A lone tryptophan, set in a strand near a helix, marked the site on the ACT domain of Bacillus subtilis formyltetrahydrofolate deformylase against which an antibody Fv was modelled. All structures, and all gains or losses in binding, were computed rather than measured.

Target sequence: RLLVSCPDQPGIVSAVSAFLFEHGANIIESNQYTTDPEGGRFFLRIEFDCAGIREKKSSLQAAFASVAEKFDMTWSLTLASE

Starting Fv: VH: QVQLQESGPGLVKPSETLSLTCTVSGFSLSYHDWHWVRQAPGKGLEWLGVIFIEGETTYNTPFTSRLTISVDTSKNQFSLKLSSVTAADTAVYYCAREDTRRELHWGQGTLVTVSS VL: EIVLTQSPDFQSVTPKEKVTITCRASQSILRRLHWYQQKPDQSPKLLIKHASTLQSGIPSRFSGSGSGTDFTLTINSLEAEDAATYYCQQKVQFPLTFGQGTKLEIK

Folding the sequences together gives this model.
């Protein structure tokens, strides 16, 4: 599970989806919400499947940091067993 | 004037549920993220959790089994319930609004004492 | 979880002195560190966001620096009203975390 909260702006979903694809993740469920197209808030929750996620979690978190920085995100990545 | 006001019982018995309400003036609950933070006497700030604009929540790890944050849009309030309290839950509890620029705006705080 | 460690925990200081408080993050948070001031019986007050951006209404004697994991809050000429507890905070990852606090007292 990836949780994201940030200011709303173009390209968030595209960037997150591209990131997950590049790391071999298969999106199971995606849920997003935004408030106001002019300077609102954005929320995103993605459930995804990824082979070897237990071993990859730390490196995946480190790699997501640049996406998160671009969009001023607060985020978390958690395993379903956690 | 005051945009966030915490309210609730100042004294809660051990093993019971601590219940607090934050009344919001001047802002719709649907447009911001809403946080709870606490501070035990003489101690530092501890983030408890948030309810997002969509209504989903995430909690600090120690509280995932005991904490519920919820919204009542008809009263423009959000609340905290913390079950099975002990003396360690004695603290000043703050509600806070995270605005669109990600700045936190704090209520004045309310002291809750857990004592027999 | 990103742990923030402040130093010192406590400092007794003389007015007009320069005061330096540090915050170390357990992993890089780039420049996304925030500093709060809290006086007794008051809510925390934001002083500096994004490591170095001074907030409106905050005296220019306050400044912040740092990037990555090591950050510094500086008070160049301490005034009596600056006696308070100071916290660093990150909002990069959930859970949000604060440093343990640095209490400044006037000698």
């Amino acid at each position: 599970r990836l949780l994201v909260s940030c200011p709303d702006q173009p390209g968030i979903v595209s960037a997150v989806s591209a990131f997950l694809f590049e790391h071999g993740a298969n999106i199971i469920e995606s849920n997003q919400y935004t408030t106001d197209p002019e300077g609102g808030r954005f929320f995103l929750r993605i459930e995804f499947d990824c082979a070897g996620i237990r071993e990859k979690k730390s490196s995946l978190q480190a790699a997501f940091a640049s996406v998160a920085e671009k969009f001023d995100m607060t985020w978390s990545l958690t395993l379903a067993s956690e | 004037q005051v945009q966030l006001q915490e309210s609730g019982p100042g004294l809660v018995k051990p093993s019971e549920t601590l219940s607090l309400t934050c009344t919001v003036s001047g802002f719709s609950l649907s447009y911001h993220d809403w946080h709870w933070v606490r501070q035990a006497p003489g101690k530092g700030l501890e983030w408890l959790g948030v309810i997002f604009i969509e209504g989903e929540t995430t909690y600090n790890t120690p509280f995932t089994s005991r904490l519920t944050i919820s919204v009542d849009t008809s009263k423009n309030q959000f609340s905290l319930k913390l079950s099975s309290v002990t003396a360690a839950d004695t603290a000043v509890y703050y509600c806070a609004r995270e605005d669109t620029r990600r700045e936190l705006h704090w209520g004045q705080g309310t002291l809750v004492t857990v004592s027999s | 979880e990103i742990v923030l460690t402040q130093s010192p925990d406590f400092q007794s200081v003389t007015p007009k002195e320069k005061v330096t408080i540090t915050c170390r993050a357990s992993q890089s948070i780039l420049r996304r560190l925030h500093w709060y001031q809290q006086k007794p019986d008051q809510s925390p007050k934001l002083l500096i966001k994004h490591a170095s951006t001074l907030q409106s209404g905050i005296p220019s004697r306050f400044s912040g620096s740092g990037s990555g994991t090591d950050f510094t809050l500086t008070i160049n000429s301490l005034e009596a009203e600056d006696a308070a507890t100071y916290y660093c905070q990150q909002k990069v990852q959930f859970p949000l975390t604060f440093g343990q606090g640095t209490k400044l007292e006037i000698k």

Numbering is sequential along each chain. Antibody residues are labelled VH or VL, and unlabelled residues belong to the target.

In the starting model, VH F52, I53 and E56 covered the sheet around F43, while VH D33 and E98 formed salt bridges with R41. VL R32 paired with E69 and D72, and CDR-L3 made backbone hydrogen bonds with W75.

## Step 1: VH position 54

For the VH E54G variant, the predicted strength of binding grew. This CDR-H2 glutamate had rested against Y33 and F43, whereas glycine only grazed Y33. Nearby, VH E56 lost its salt bridge to R1 but settled against R45. Removing an unpaired carboxylate from an aromatic surface may have helped. The variant became the running best.

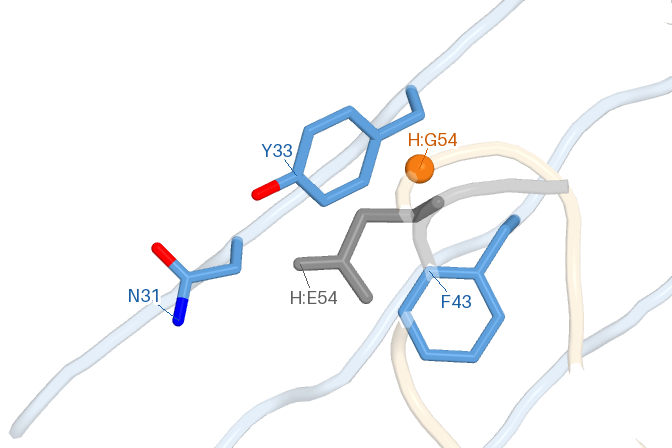
VH E54G beside N31, Y33 and F43, with the old side chain gray, the new one orange and target residues blue. Each close-up shows one of several predicted models, with close polar atoms joined by dashes; the text follows the consensus of the predictions, so the two can differ.

## Step 2: CDR-H2, H3 and L3

Relative to the running best, VH I53H+E56D+R102H with VL F94S made the predicted interaction far weaker. The original residues had engaged the sheet around Y33, the charges of R45 and D72, and the W75 strand. The variant could not be placed reliably on the target, so no new contacts could explain the loss. It was discarded.

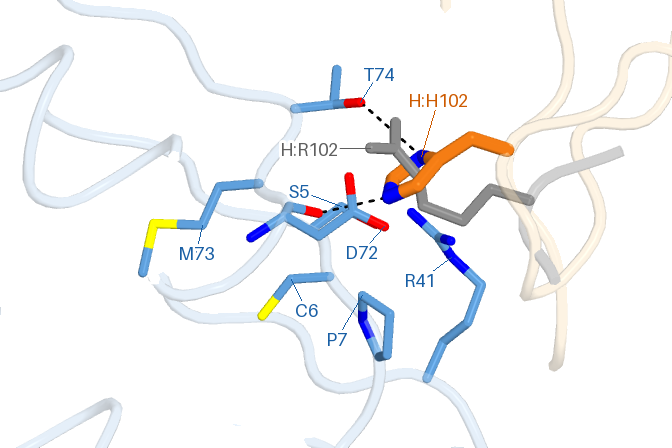
VH R102H with target residues including P7, R41, D72 and T74.

## Step 3: CDR-H1 and L1

Per the model, VH Y31D with VL L30F probably enhanced recognition of the target. The VH tyrosine had leaned on T35, while aspartate only skirted T35 and R41. The VL phenylalanine kept leucine's contact with E69 and extended to A65. Broader coverage of the helix was a plausible cause, although neither replacement was tested alone. Both were carried forward.

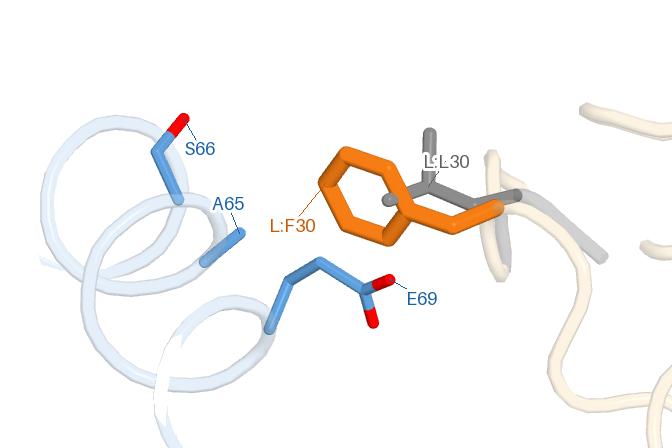
VL L30F beside A65, S66 and E69.

## Step 4: CDR-H2, H3, L1 and L3

For VH I53D+E98W with VL R32N+K91L, predicted binding shrank sharply. VH I53 had spanned Y33 to T35 and R41 to F43, but aspartate retained only T35. VH W98 met R41 without a salt bridge, and VL N32 offered a hydrogen bond to E69 in place of ion pairs with E69 and D72. VL L91 kept the backbone bond to T74. Lost nonpolar contact and charge pairing probably both contributed, and the set was dropped.

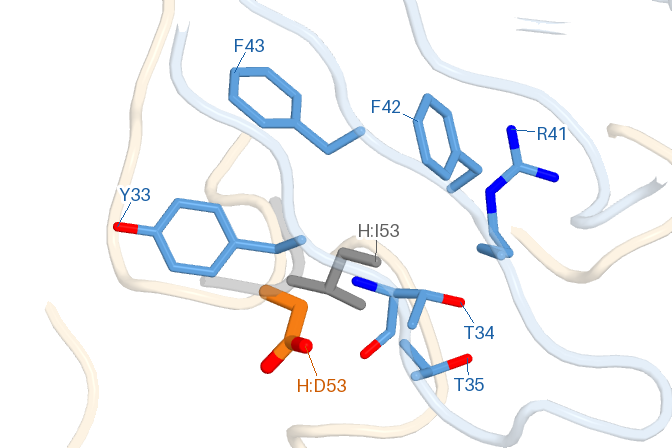
VH I53D among Y33, T34, T35, R41, F42 and F43.

## Step 5: CDR-H2 and L3

Compared with the running best, VH E56Y+T58D with VL K91S+F94W weakened the modelled interaction and was not kept. VH Y56 spread onto Y33 but gave up the salt bridge to R45, and VH D58 brought a charge against nonpolar L3. VL W94 added contact with L3, V4 and S5, while VL S91 preserved the backbone bond to T74. The extra surface may not have repaid the poorer placement of charge.

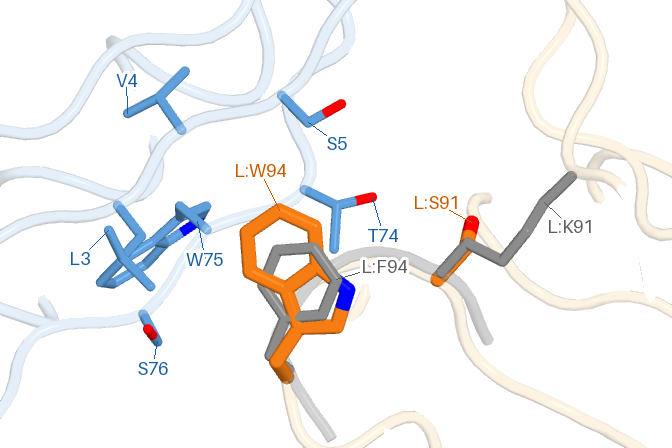
VL F94W+K91S with L3 to S5 and T74 to S76.

## Step 6: CDR-H1, H3 and L1

According to the model, VH D31I+T100G+R102K with VL F30I probably impaired recognition. VH I31 gained contact with T35, and VH K102 reproduced most of arginine's interactions. However, VH G100 held only a backbone bond to G39, where threonine had lain along G39 to R41. VL I30 fell short of A65, and VL R32 lost its salt bridge to E69. Any of these losses could have mattered, and the running best stood.

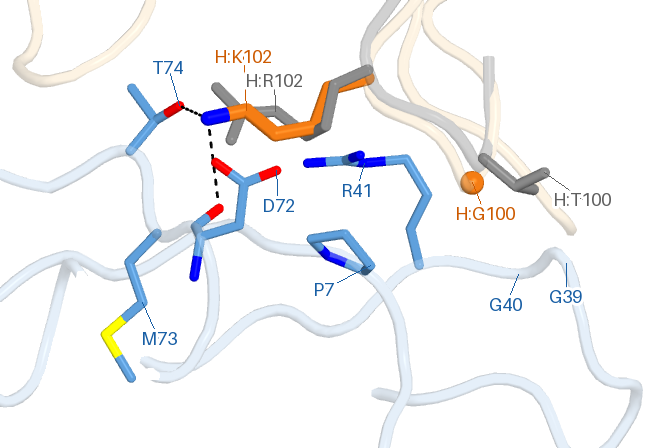
VH R102K+T100G near P7, G39 to R41, D72 and T74.

## Step 7: CDR-H1, H2 and L1

For VH S30T+D31F+I53V with VL F30L, computed binding strength fell. VH T30 remained peripheral and VH F31 met T35, but the shorter VH V53 lost T34, F42 and F43. Restoring VL L30 gave up A65. Thinner coverage of both sheet and helix was the likely cost, and nothing was retained.

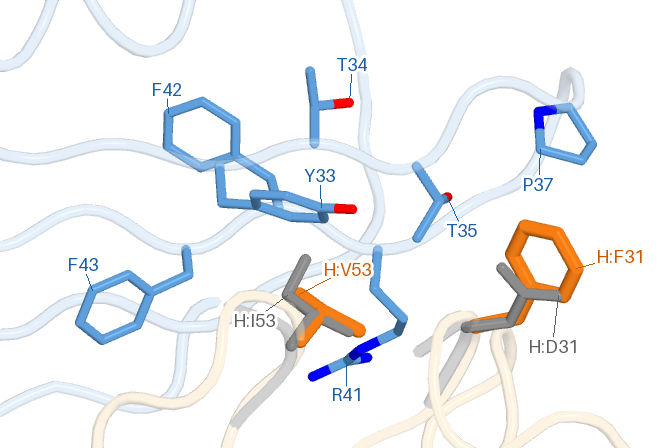
VH I53V+D31F near Y33 to T35, P37 and R41 to F43.

## Step 8: VL position 32

Relative to the running best, VL R32K made the predicted interaction neither appreciably stronger nor weaker. In CDR-L1, lysine kept the salt bridge to D72 and still touched E69, although arginine's salt bridge and hydrogen bond to E69 disappeared. A positive charge reaching D72 therefore seemed sufficient. Arginine stayed in place.

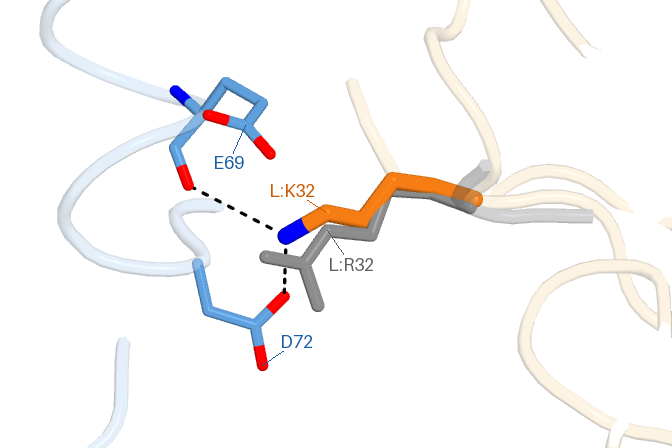
VL R32K beside E69 and D72.

## Step 9: VH position 56 and VL position 94

Per the model, VH E56L with VL F94Q probably impaired recognition severely. The glutamate had bonded to N31 and R45, and the phenylalanine had lain along T74 to S76. No dependable arrangement of the complex emerged. Putting a nonpolar group at a charged contact and a polar one at an aromatic contact may have mismatched both patches. The pair was rejected.

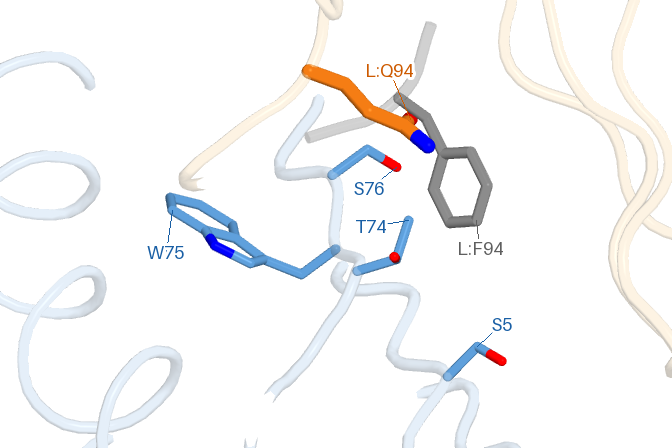
VL F94Q with S5, T74, W75 and S76.

## Step 10: CDR-H3 and L3

For VH T100S with VL K91D, the predicted strength of binding persisted. Serine largely withdrew from G39 to R41, and VH R102 lost its salt bridge to D72, while VL R32 found possibly compensating hydrogen bonds to M73 and T74. VL D91 still bonded to T74 through its backbone, which may explain why charge reversal was tolerated. The running best was unchanged.

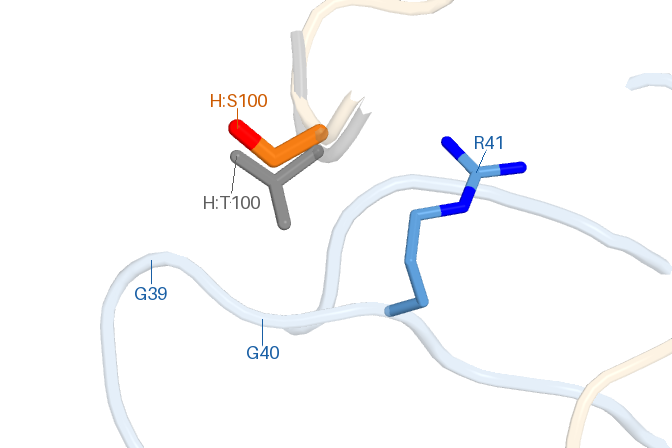
VH T100S beside G39, G40 and R41.

## Step 11: CDR-H1, H2 and H3

Against the running best, VH D33Y+E56W+T58A+R102Q made the computed interaction much weaker. VH Y33, W56 and Q102 all still touched the target, but the salt bridges to R41, R45 and D72, respectively, were gone. VH A58 stayed marginal near L3, and VH I53 lost R41 to F43. The bulky rings may have disturbed the fit as well as removing charge. The set was discarded.

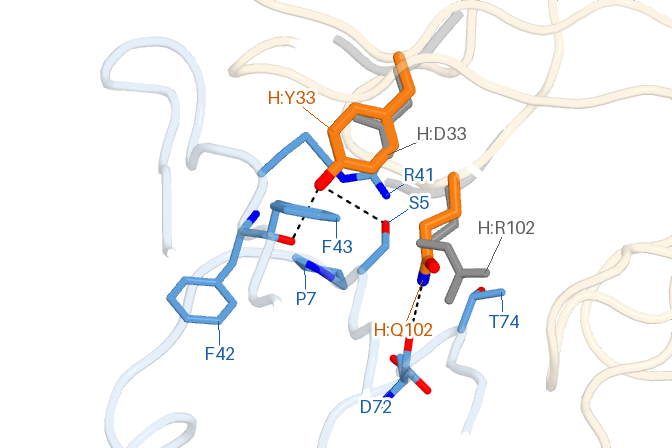
VH R102Q+D33Y near S5, P7, R41 to F43, D72 and T74.

## Step 12: VH positions 53 and 54

In the model, VH I53L+G54E probably impaired recognition, and the pair was not adopted. Leucine, although the same size as isoleucine, missed T34, F42 and F43, suggesting that side-chain shape mattered. The restored glutamate lay against Y33, and VH E56 lost its hydrogen bond to N31. The result agreed with step 1, but leucine's share could not be separated.

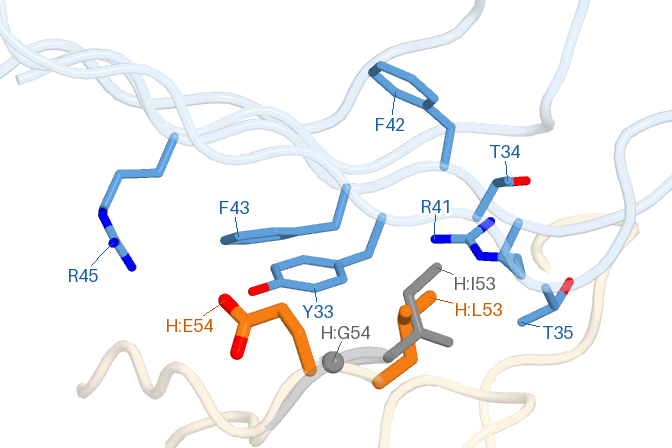
VH I53L+G54E with Y33 to T35, R41 to F43 and R45.

## Step 13: CDR-H3 and VL position 92

For VH E98A+D99G+R102S with VL V92F, predicted binding strength grew. VL F92 kept valine's backbone bond to W75 and laid its ring against A65, A68, E69 and W75. VH A98 gave up a salt bridge to R41, and VH G99 remained marginal. VH S102 relinquished P7, D72 and T74 but hydrogen-bonded to R41, where arginine had placed a like charge. VL H50 and K91 gained hydrogen bonds to D72.

Filling the space between helix and tryptophan, relieving repulsion at R41, or both could account for the gain. All the replacements entered the running best.

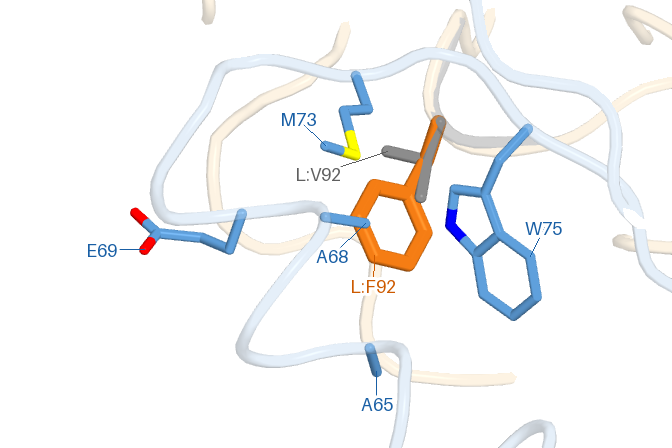
VL V92F among A65, A68, E69, M73 and W75.

## Step 14: VH position 33 and VL position 32

Relative to the new running best, VH D33L with VL R32Q made the predicted interaction weaker. Leucine could form neither aspartate's hydrogen bond to S5 nor its salt bridge to R41. Glutamine hydrogen-bonded to D72 but lacked arginine's ion pairs with E69 and D72. Complementary charge thus appeared useful at one or both positions, and the originals were kept.

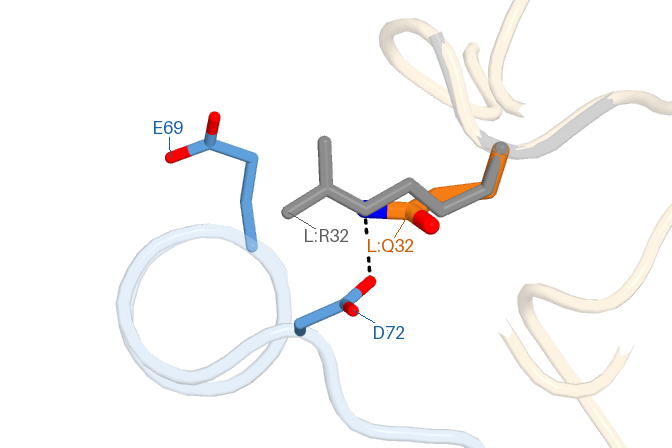
VL R32Q beside E69 and D72.

## Step 15: VH position 101

Per the model, VH R101N probably left recognition intact. This CDR-H3 arginine had scarcely reached D72, whereas asparagine formed a hydrogen bond to it. The bond brought no evident benefit, perhaps because it merely replaced bonds to water. The replacement was not carried forward.

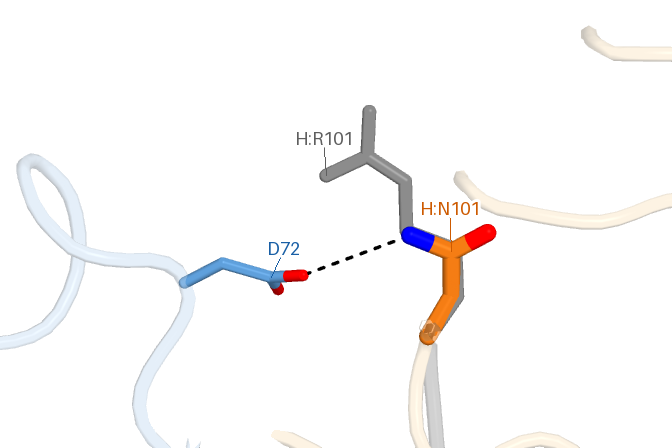
VH R101N beside D72.

## Step 16: The VH loops

For VH D31G+F52I+I53V+R101G, the computed strength of binding shrank. The glycines replaced residues with little target contact, and VH I52 still met S5 and F43. VH V53 again lost T34, F42 and F43, while hydrogen bonds from VH E56 to N31 and VL H50 to D72 lapsed. As in step 7, valine was a plausible but unproven cause. The variant was set aside.

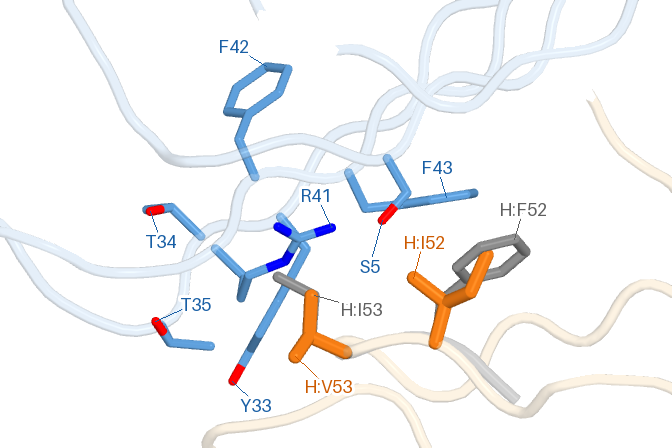
VH I53V+F52I near S5, Y33 to T35 and R41 to F43.

## Step 17: VH positions 30, 31, 52 and 102

Compared with the running best, VH S30R+D31H+F52Y+S102D made the modelled interaction far weaker and was rejected. VH R30 stayed peripheral, VH H31 gained T35 and D36, and VH Y52 kept S5 and F43. VH D102 exchanged serine's hydrogen bond to R41 for a salt bridge and also bonded to T74. Elsewhere, bonds from VH T100 to R41, VL R32 to E69 and VL H50 to D72 were lost. These mixed changes did not readily explain so large a decline.

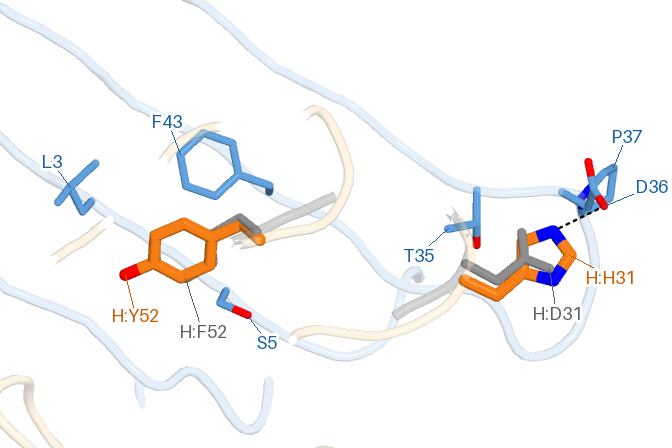
VH F52Y+D31H near L3, S5, T35 to P37 and F43.

## What the predictions favored

The best design overall came from step 13 and was predicted to bind far better than the start. It carried VH Y31D+E54G+E98A+D99G+R102S and VL L30F+V92F.

Final Fv: VH: QVQLQESGPGLVKPSETLSLTCTVSGFSLSDHDWHWVRQAPGKGLEWLGVIFIGGETTYNTPFTSRLTISVDTSKNQFSLKLSSVTAADTAVYYCARAGTRSELHWGQGTLVTVSS VL: EIVLTQSPDFQSVTPKEKVTITCRASQSIFRRLHWYQQKPDQSPKLLIKHASTLQSGIPSRFSGSGSGTDFTLTINSLEAEDAATYYCQQKFQFPLTFGQGTKLEIK

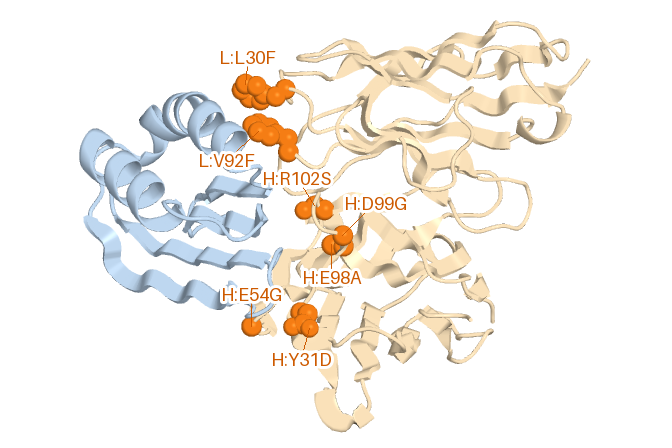
The final complex, with the target pale blue, the Fv pale orange and side chains that differ from the start as orange spheres.

On the sheet, the predictions favored nonpolar VH F52 and I53 followed by glycine at VH 54, the only gain traced to a single replacement. On the helix and the W75 strand, they favored phenylalanines at VL 30, 92 and 94, with CDR-L3 backbone hydrogen bonds to W75.

Around these patches, the preferred design matched the target's charges: VH D33 with R41, VH E56 with R45, and VL R32 with E69 and D72, where lysine did about as well. It also placed a small, neutral hydrogen-bonding residue at VH 102, beside R41.

The changes to avoid were those to VH D33, I53 or E56, or to VL F94, and loss of the positive charge at VL 32. Every such variant was predicted to bind less well, although each carried other replacements too. Added bulk or an extra hydrogen bond did not reliably improve predicted binding.